The site on this target, an ASCH domain-containing protein, is lined with arginine and lysine side chains, with only scattered nonpolar surface between them. A binder has to approach these flexible, well-hydrated groups and make up for the water it displaces. The candidate here is a helical minibinder of 69 residues. All structures and binding outcomes come from a structure prediction model, and none has been measured in an assay.

Target sequence: MDVWAEVEKLQGKTLKTLAQNKPFDVVLVGTQRVIVRPHVRGVERPIRREAIEDAFGELAMRGELTRSEIQERYSNFNPAYVAAILAALPGVTYSLNPIRLRHQAAR

Starting binder sequence: METRNERAGRYAARVVKRLGVPNDGDLWDDAVDAVVDYIVRGRDLDLVEAFAARFIRIQRRIRARRAAQ

The predicted pose of the binder on its target:
């Protein structure tokens, strides 16, 4: 799977954070980052491409990844948005309490 | 290259962590968002921690009230 190509398909869409269901727009997907804009205060958040790709890499390798692991390893200040973006990718599901992503490769 | 909003996010996360908010829940997410907004809107940087502390205190009270209902 080309992770960034799938992220590019999200440009212009509105997603929701997984636990709180807070809406945010995927404003722009560039070559080095994605810009999201939460609806509540409207302050744009840049998220680095490598944060998303490396988090997906661990998710794919292990089969699971939690929001806390995303925060600790990949995105210290945008973990809720990274989790929601990853959950929108093909083959990714999630559960709550805690937020845990799972990846099921097509077989 | 780090953008202005990335730098605000890194500082906000540091402040919220210093104020003792666990990094595994909704309060962390809400506090970081609010502090980033405070910084980006050009508010007095000397007051960021005081703003964050008050925001967190208020949010804890709101959440406690909701849990009691």
């Amino acid at each position: 799977m080309d992770v960034w190509a799938e992220v590019e398909k999200l440009q212009g869409k509105t997603l929701k954070t997984l636990a709180q269901n807070k809406p945010f727009d995927v404003v722009l997907v560039g070559t080095q980052r994605v810009i999201v804009r939460p609806h509540v205060r409207g302050v744009e958040r840049p998220i680095r491409r490598e944060a998303i790709e490396d988090a997906f890499g661990e998710l794919a390798m292990r089969g699971e990844l939690t929001r806390s692991e995303i925060q600790e390893r990949y995105s210290n200040f945008n973990p809720a948005y990274v989790a929601a973006i990853l959950a929108a990718l093909p083959g990714v599901t999630y559960s709550l309490n805690p937020i845990r992503l799972r990846h099921q490769a097509a077989r | 290259m780090e953008t202005r909003n990335e730098r605000a996010g890194r500082y906000a996360a540091r402040v919220v962590k210093r104020l003792g908010v666990p990094n595994d829940g909704d309060l962390w997410d809400d506090a970081v968002d609010a502090v980033v907004d405070y910084i980006v809107r050009g508010r007095d940087l000397d007051l960021v921690e005081a703003f964050a502390a008050r925001f967190i205190r208020i949010q804890r009270r709101i959440r406690a009230r909701r849990a009691a209902q």

The starting design meets the target mainly through its second helix, with further contacts from its N-terminus, the beginning of its first helix and the loop between the two. Each step edits the current lead and is judged against it. Edits always refer to binder positions.

With E2K/E6L/R41V, the predicted affinity of the binder for the target falls. The model cannot place this variant with confidence. In the starting design, binder E2 grazes target R48, while binder E6 forms a salt bridge with that arginine and rests against target P46 and F77. Binder R41 hydrogen-bonds to the backbone of target R41. Removing acidic groups near an arginine is a plausible cause, but the three edits cannot be separated. The starting design remains the lead.

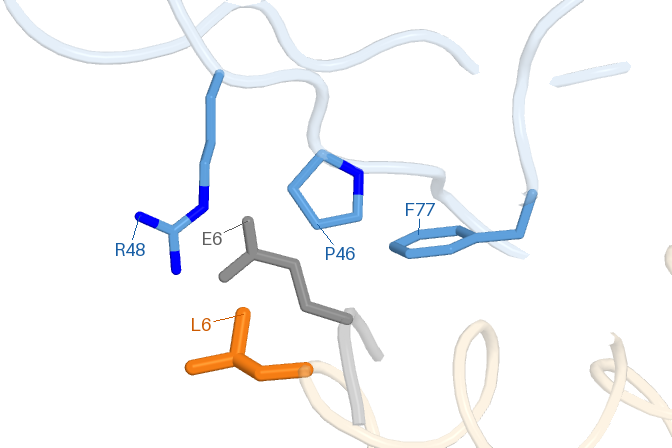
E6L, overlaid on the earlier design's pose near target P46, R48 and F77, with the old side chain gray, the new one orange and target residues blue. Each close-up shows one of several predicted models, with close polar atoms joined by dashes; some don't hold up in repeat predictions, and the text doesn't count them.

Per the model, V36Y probably boosts affinity for the target by a wide margin. The valine, in the second helix, lies against target R45. Tyrosine keeps that contact, reaches target F77 and hydrogen-bonds to the backbone of target E44. Binder N5 gives up its own bond to that backbone, and binder D33 loses a backbone hydrogen bond to target R45. The gain likely comes from a ring that covers more surface while placing a polar tip by the target's main chain. V36Y is carried forward.

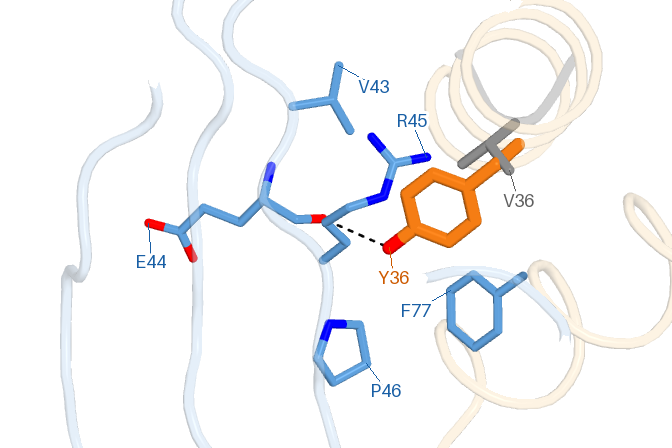
V36Y beside target E44, R45 and F77.

Following E6K, predicted binding is sharply reduced. In the current lead, E6 of the first helix forms salt bridges with target R33 and R48 and touches target P46. Lysine would put a positive charge between those arginines, and repulsion is the likely reason that no reliable complex emerges. E6 stays.

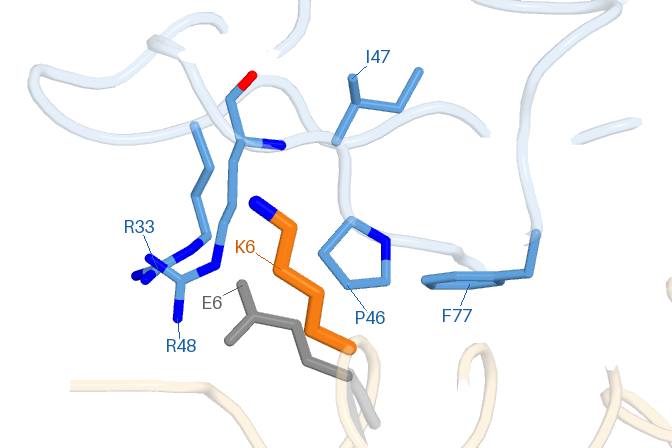
E6K, overlaid on the earlier design's pose near target R33, P46 and R48.

Swapping in A34D leaves the design about equally good in predicted binding. The alanine, in the second helix, only brushes target R41, whereas the aspartate forms a salt bridge with it. Binder N23 also picks up contact with target S68. An exposed ion pair may return little more than it costs in lost hydration. The edit is not kept.

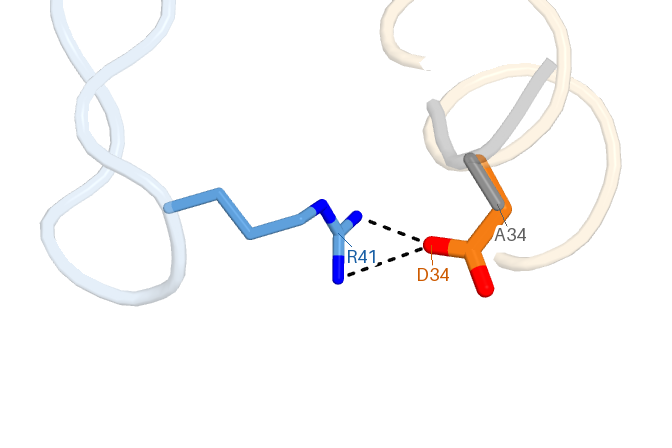
A34D beside target R41.

With N23Y, the computed affinity drops. In the loop between the helices, N23 hydrogen-bonds to target Q71 and makes a backbone hydrogen bond with target R67. Tyrosine stays against Q71, with a backbone hydrogen bond to it, but loses the link to R67. Binder D24 gains a salt bridge to target R67 and a hydrogen bond to target S68, while distant contacts from binder M1 to target R33 and binder E6 to target P46 disappear. The binder may be shifting at the expense of its N-terminal end. The lead is unchanged.

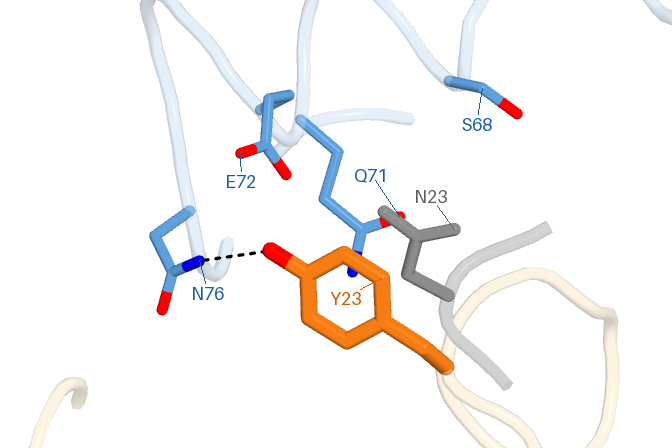
N23Y beside target S68, Q71 and N76.

According to the model, A13L probably lowers affinity a great deal. A13, in the first helix, sits against target N76, and the leucine variant has no dependable bound arrangement. There may be too little room for a branched side chain beside this polar target loop. Alanine is retained.

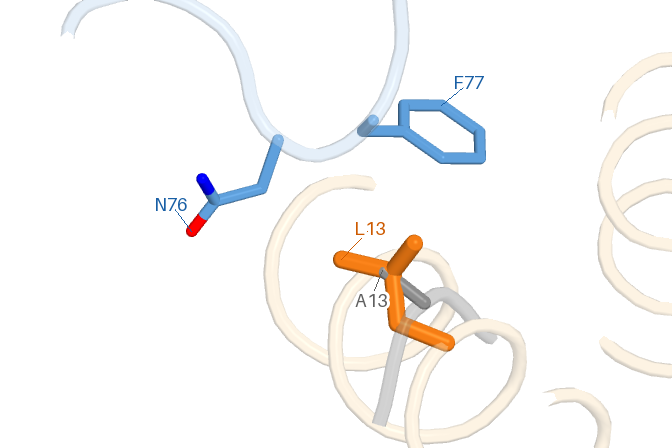
A13L near target N76 and F77.

Following D33Y, modelled binding is much weaker. D33, in the second helix, forms a salt bridge with target R45 and a hydrogen bond with target Y81, and lies against both. Tyrosine removes the charge and adds considerable bulk, either of which could explain why the model no longer settles on a complex. The edit is dropped.

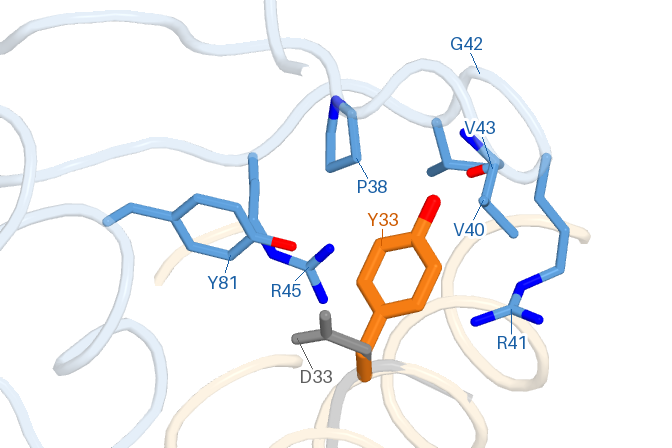
D33Y, overlaid on the earlier design's pose near target V43, R45 and Y81.

Swapping in G9S/A34G/R41I gives a far weaker predicted binder, whose position on the target is uncertain. In the lead, binder G9 and A34 lie just within reach of target F77 and R41, respectively. Binder R41 touches target R41 and V43 and bonds to the backbone of the former. Serine might crowd F77, glycine might loosen the second helix, and isoleucine cannot make the side-chain hydrogen bond. No single cause is established, and none of the edits is kept.

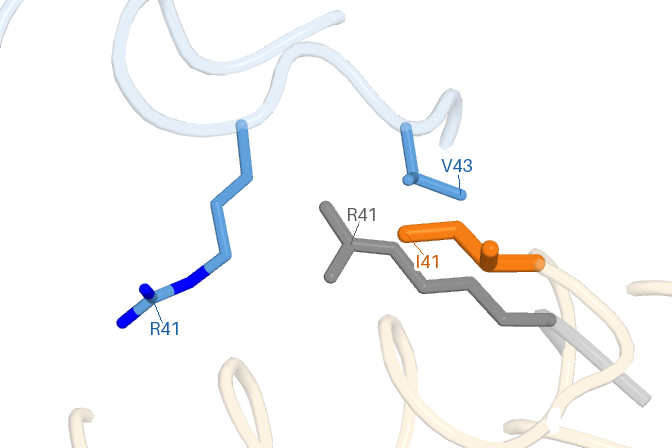
R41I near target R41 and V43.

With Y36L, the predicted affinity falls steeply, and the complex is no longer modelled with confidence. Leucine lacks both the flat ring that meets target R45 and F77 and the hydroxyl that bonds to the backbone of target E44. Since valine also fares worse than tyrosine here, an aliphatic side chain appears insufficient, although the roles of ring and hydroxyl remain unresolved. Y36 stays.

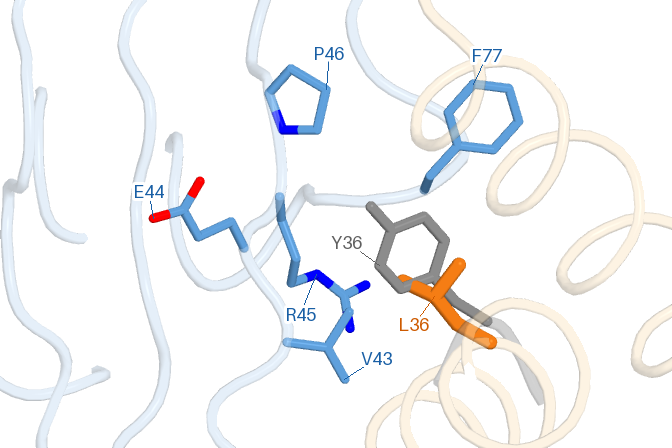
Y36L near target E44, R45 and F77.

Per the model, D33V probably weakens binding severely. Again no trustworthy complex results. Valine is close to aspartate in size but can neither pair with target R45 nor hydrogen-bond to target Y81. Read alongside D33Y, this suggests that losing the carboxylate matters even without added bulk. D33 is retained.

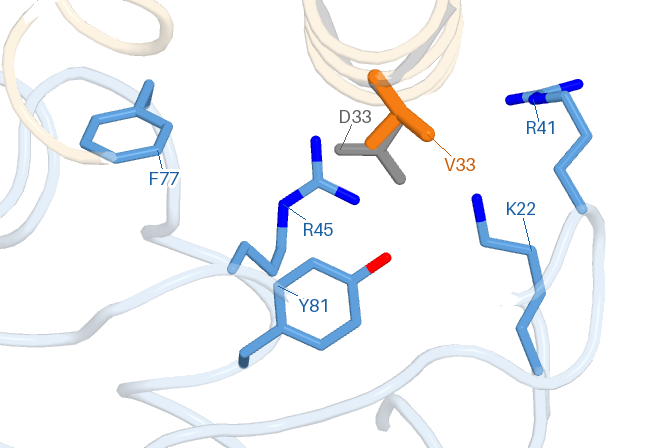
D33V, overlaid on the earlier design's pose near target R45 and Y81.

Following D37E, computed binding is enhanced. The aspartate, in the second helix, forms salt bridges with target R41 and R45 and touches target V43. Glutamate keeps the R41 and V43 contacts but gives up the bridge to R45. Elsewhere, binder W28 gains a hydrogen bond to the backbone of target N76, and binder N23 trades its hydrogen bonds with target R67 and Q71 for one to the backbone of target S68. The longer side chain may let the helix settle differently, though the local contacts do not explain the gain. D37E joins the lead.

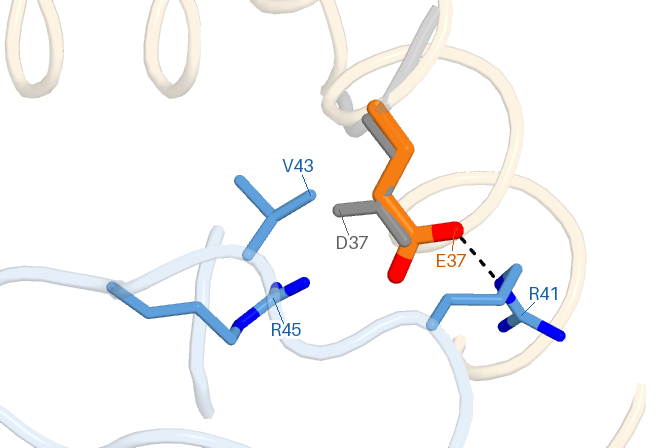
D37E beside target R41, V43 and R45.

Swapping in A13E/D26N/V40A is expected to leave a much weaker binder. The model finds no convincing placement for it. In the lead, A13 touches target N76, while D26 and V40 of the second helix touch target Q20 and V43, respectively. Enlarging residue 13 echoes A13L and may again cause crowding, but the lost charge at 26 or the smaller side chain at 40 could contribute. The set is discarded.

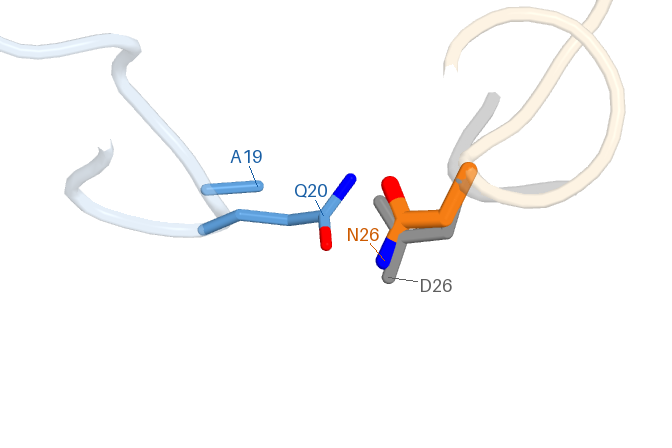
D26N, overlaid on the earlier design's pose near target A19 and Q20.

With G25P/W28Y/E37R, the predicted affinity rises. At the start of the second helix, G25 scarcely reaches target R67, whereas proline lies against it and makes a backbone hydrogen bond. Proline may also stiffen this turn. Y28 preserves the tryptophan's contact with target Q71 and its bond to the backbone of target N76, with less packing against N76. R37 loses the salt bridge to target R41 yet still touches it and target V43, so a negative charge seems dispensable here. Binder N23 loses its contacts with target S68 and Q71. No edit can be credited alone, and all three enter the lead.

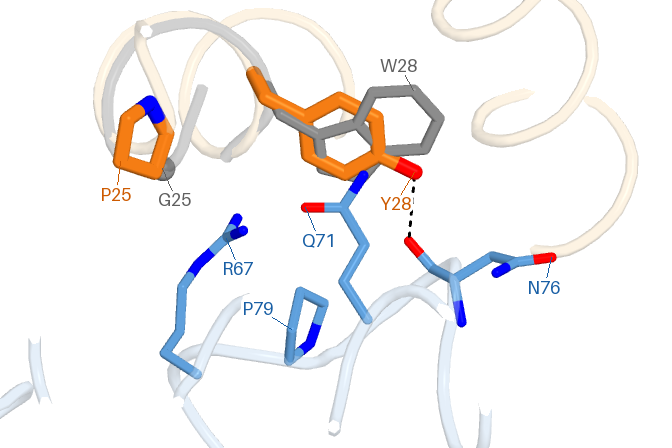
G25P and W28Y beside target R67, Q71 and N76.

In the model, V40A probably leaves affinity about where it is. Valine rests against target V43 and alanine hardly reaches it, so this contact appears to contribute little. That points to A13E or D26N as the likelier trouble in the earlier triple edit, although the lead has changed since. V40 is kept.

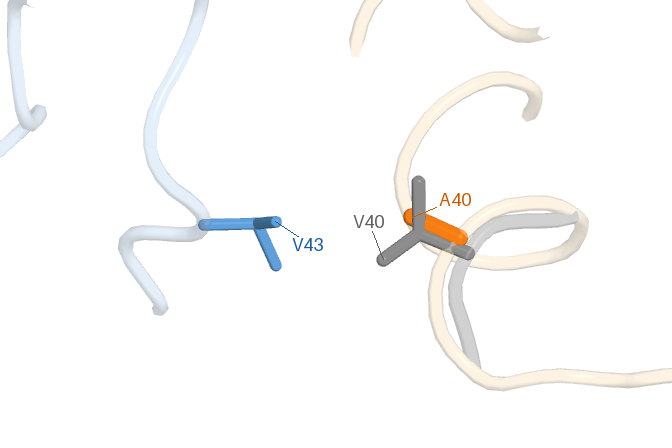
V40A beside target V43.

Following E6P/D29Q/D33E, predicted binding is greatly reduced, with no reliable bound structure. Each edit alters a salt-bridging residue: binder E6 pairs with target R33 and R48, D29 with target R67, and D33 with target R45. Proline removes a charge and may distort the first helix, glutamine is neutral, and glutamate extends the carboxylate's reach. The combination cannot show whether D33E alone would be tolerated. The lead stands.

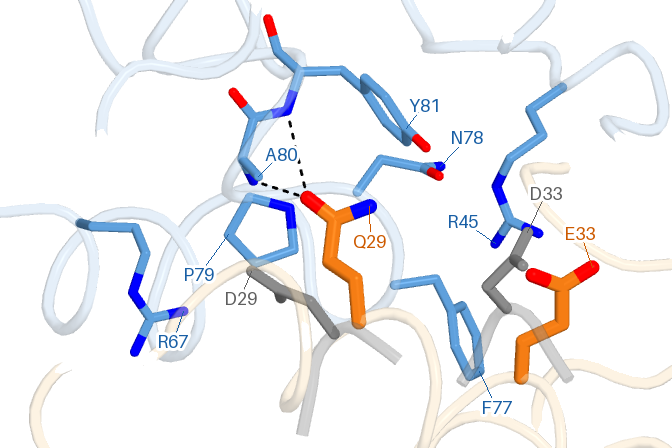
D29Q and D33E near target R45, R67 and Y81.

Swapping in E6V makes the design a far weaker binder in the prediction. The model cannot position it with any certainty. Valine might still touch target P46 but offers no charge to target R33 and R48. Together with E6K, this suggests that the position needs an acid, and that merely avoiding a positive charge is not enough. E6 is retained.

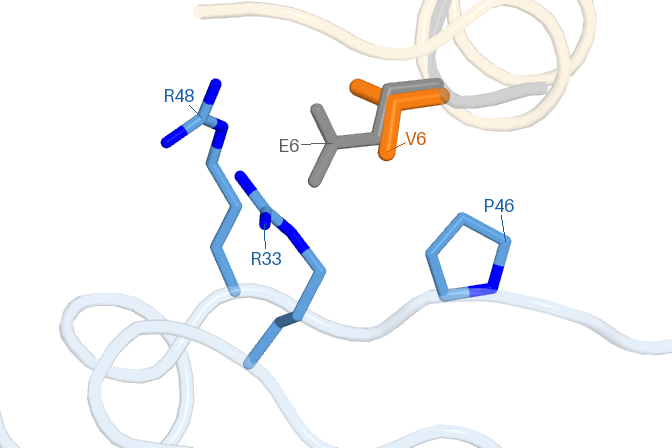
E6V, overlaid on the earlier design's pose near target R33, P46 and R48.

With E2Q/E6R/D29L, the computed affinity drops steeply, and the binding mode is left unresolved. E2Q neutralizes a residue on the fringe of target R48, E6R reverses the charge facing target R33 and R48, and D29L removes the acidic partner of target R67. The single edits at position 6 suggest that E6R could suffice to cause the loss, so the cost of D29L remains unknown. These edits are not adopted.

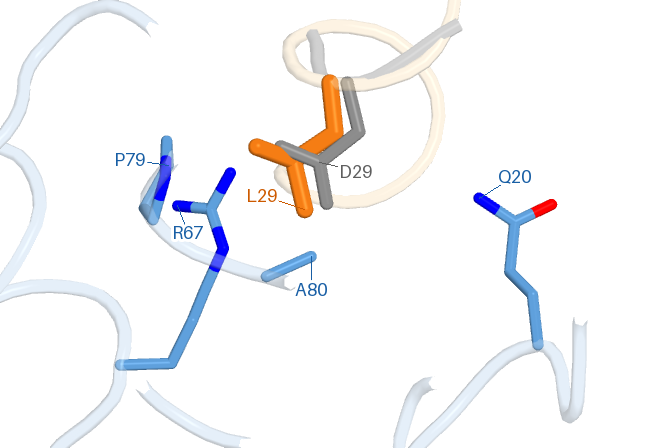
D29L, overlaid on the earlier design's pose near target Q20, R67 and P79.

The best design overall is the lead produced by G25P/W28Y/E37R, which differs from the start by G25P/W28Y/V36Y/D37R. Its interface is modelled with confidence, and its predicted binding is far better than that of the starting design.

Final binder sequence: METRNERAGRYAARVVKRLGVPNDPDLYDDAVDAVYRYIVRGRDLDLVEAFAARFIRIQRRIRARRAAQ

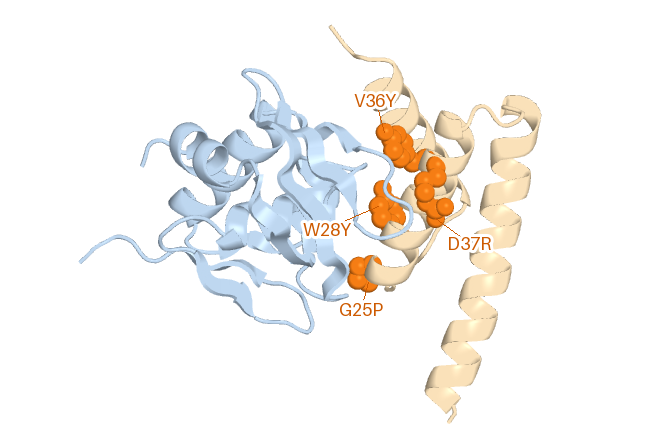
The final complex, with the target pale blue, the binder pale orange and the side chains that differ from the start shown as orange spheres.

The predictions favor a binder that places acids against particular target arginines and an aromatic ring between them. The best-supported features are binder E6 facing target R33 and R48, D33 facing target R45, and Y36 lying against target V43, R45 and F77 while bonding to the backbone of target E44. Binder D29 and D30 pair with target R67 and K22, though neither is tested alone. A small residue is favored at binder position 13, beside target N76. P25, Y28 and R37 are supported only as a group.

Charge matching is not rewarded everywhere. Near target R41, an added acid at binder position 34 brings no predicted gain, and position 37 accepts arginine in the best design. Position 40 tolerates a smaller side chain. The predictions argue against basic or nonpolar residues at position 6, uncharged replacements for D33, aliphatic residues at 36, added bulk at 13 and tyrosine at loop position 23.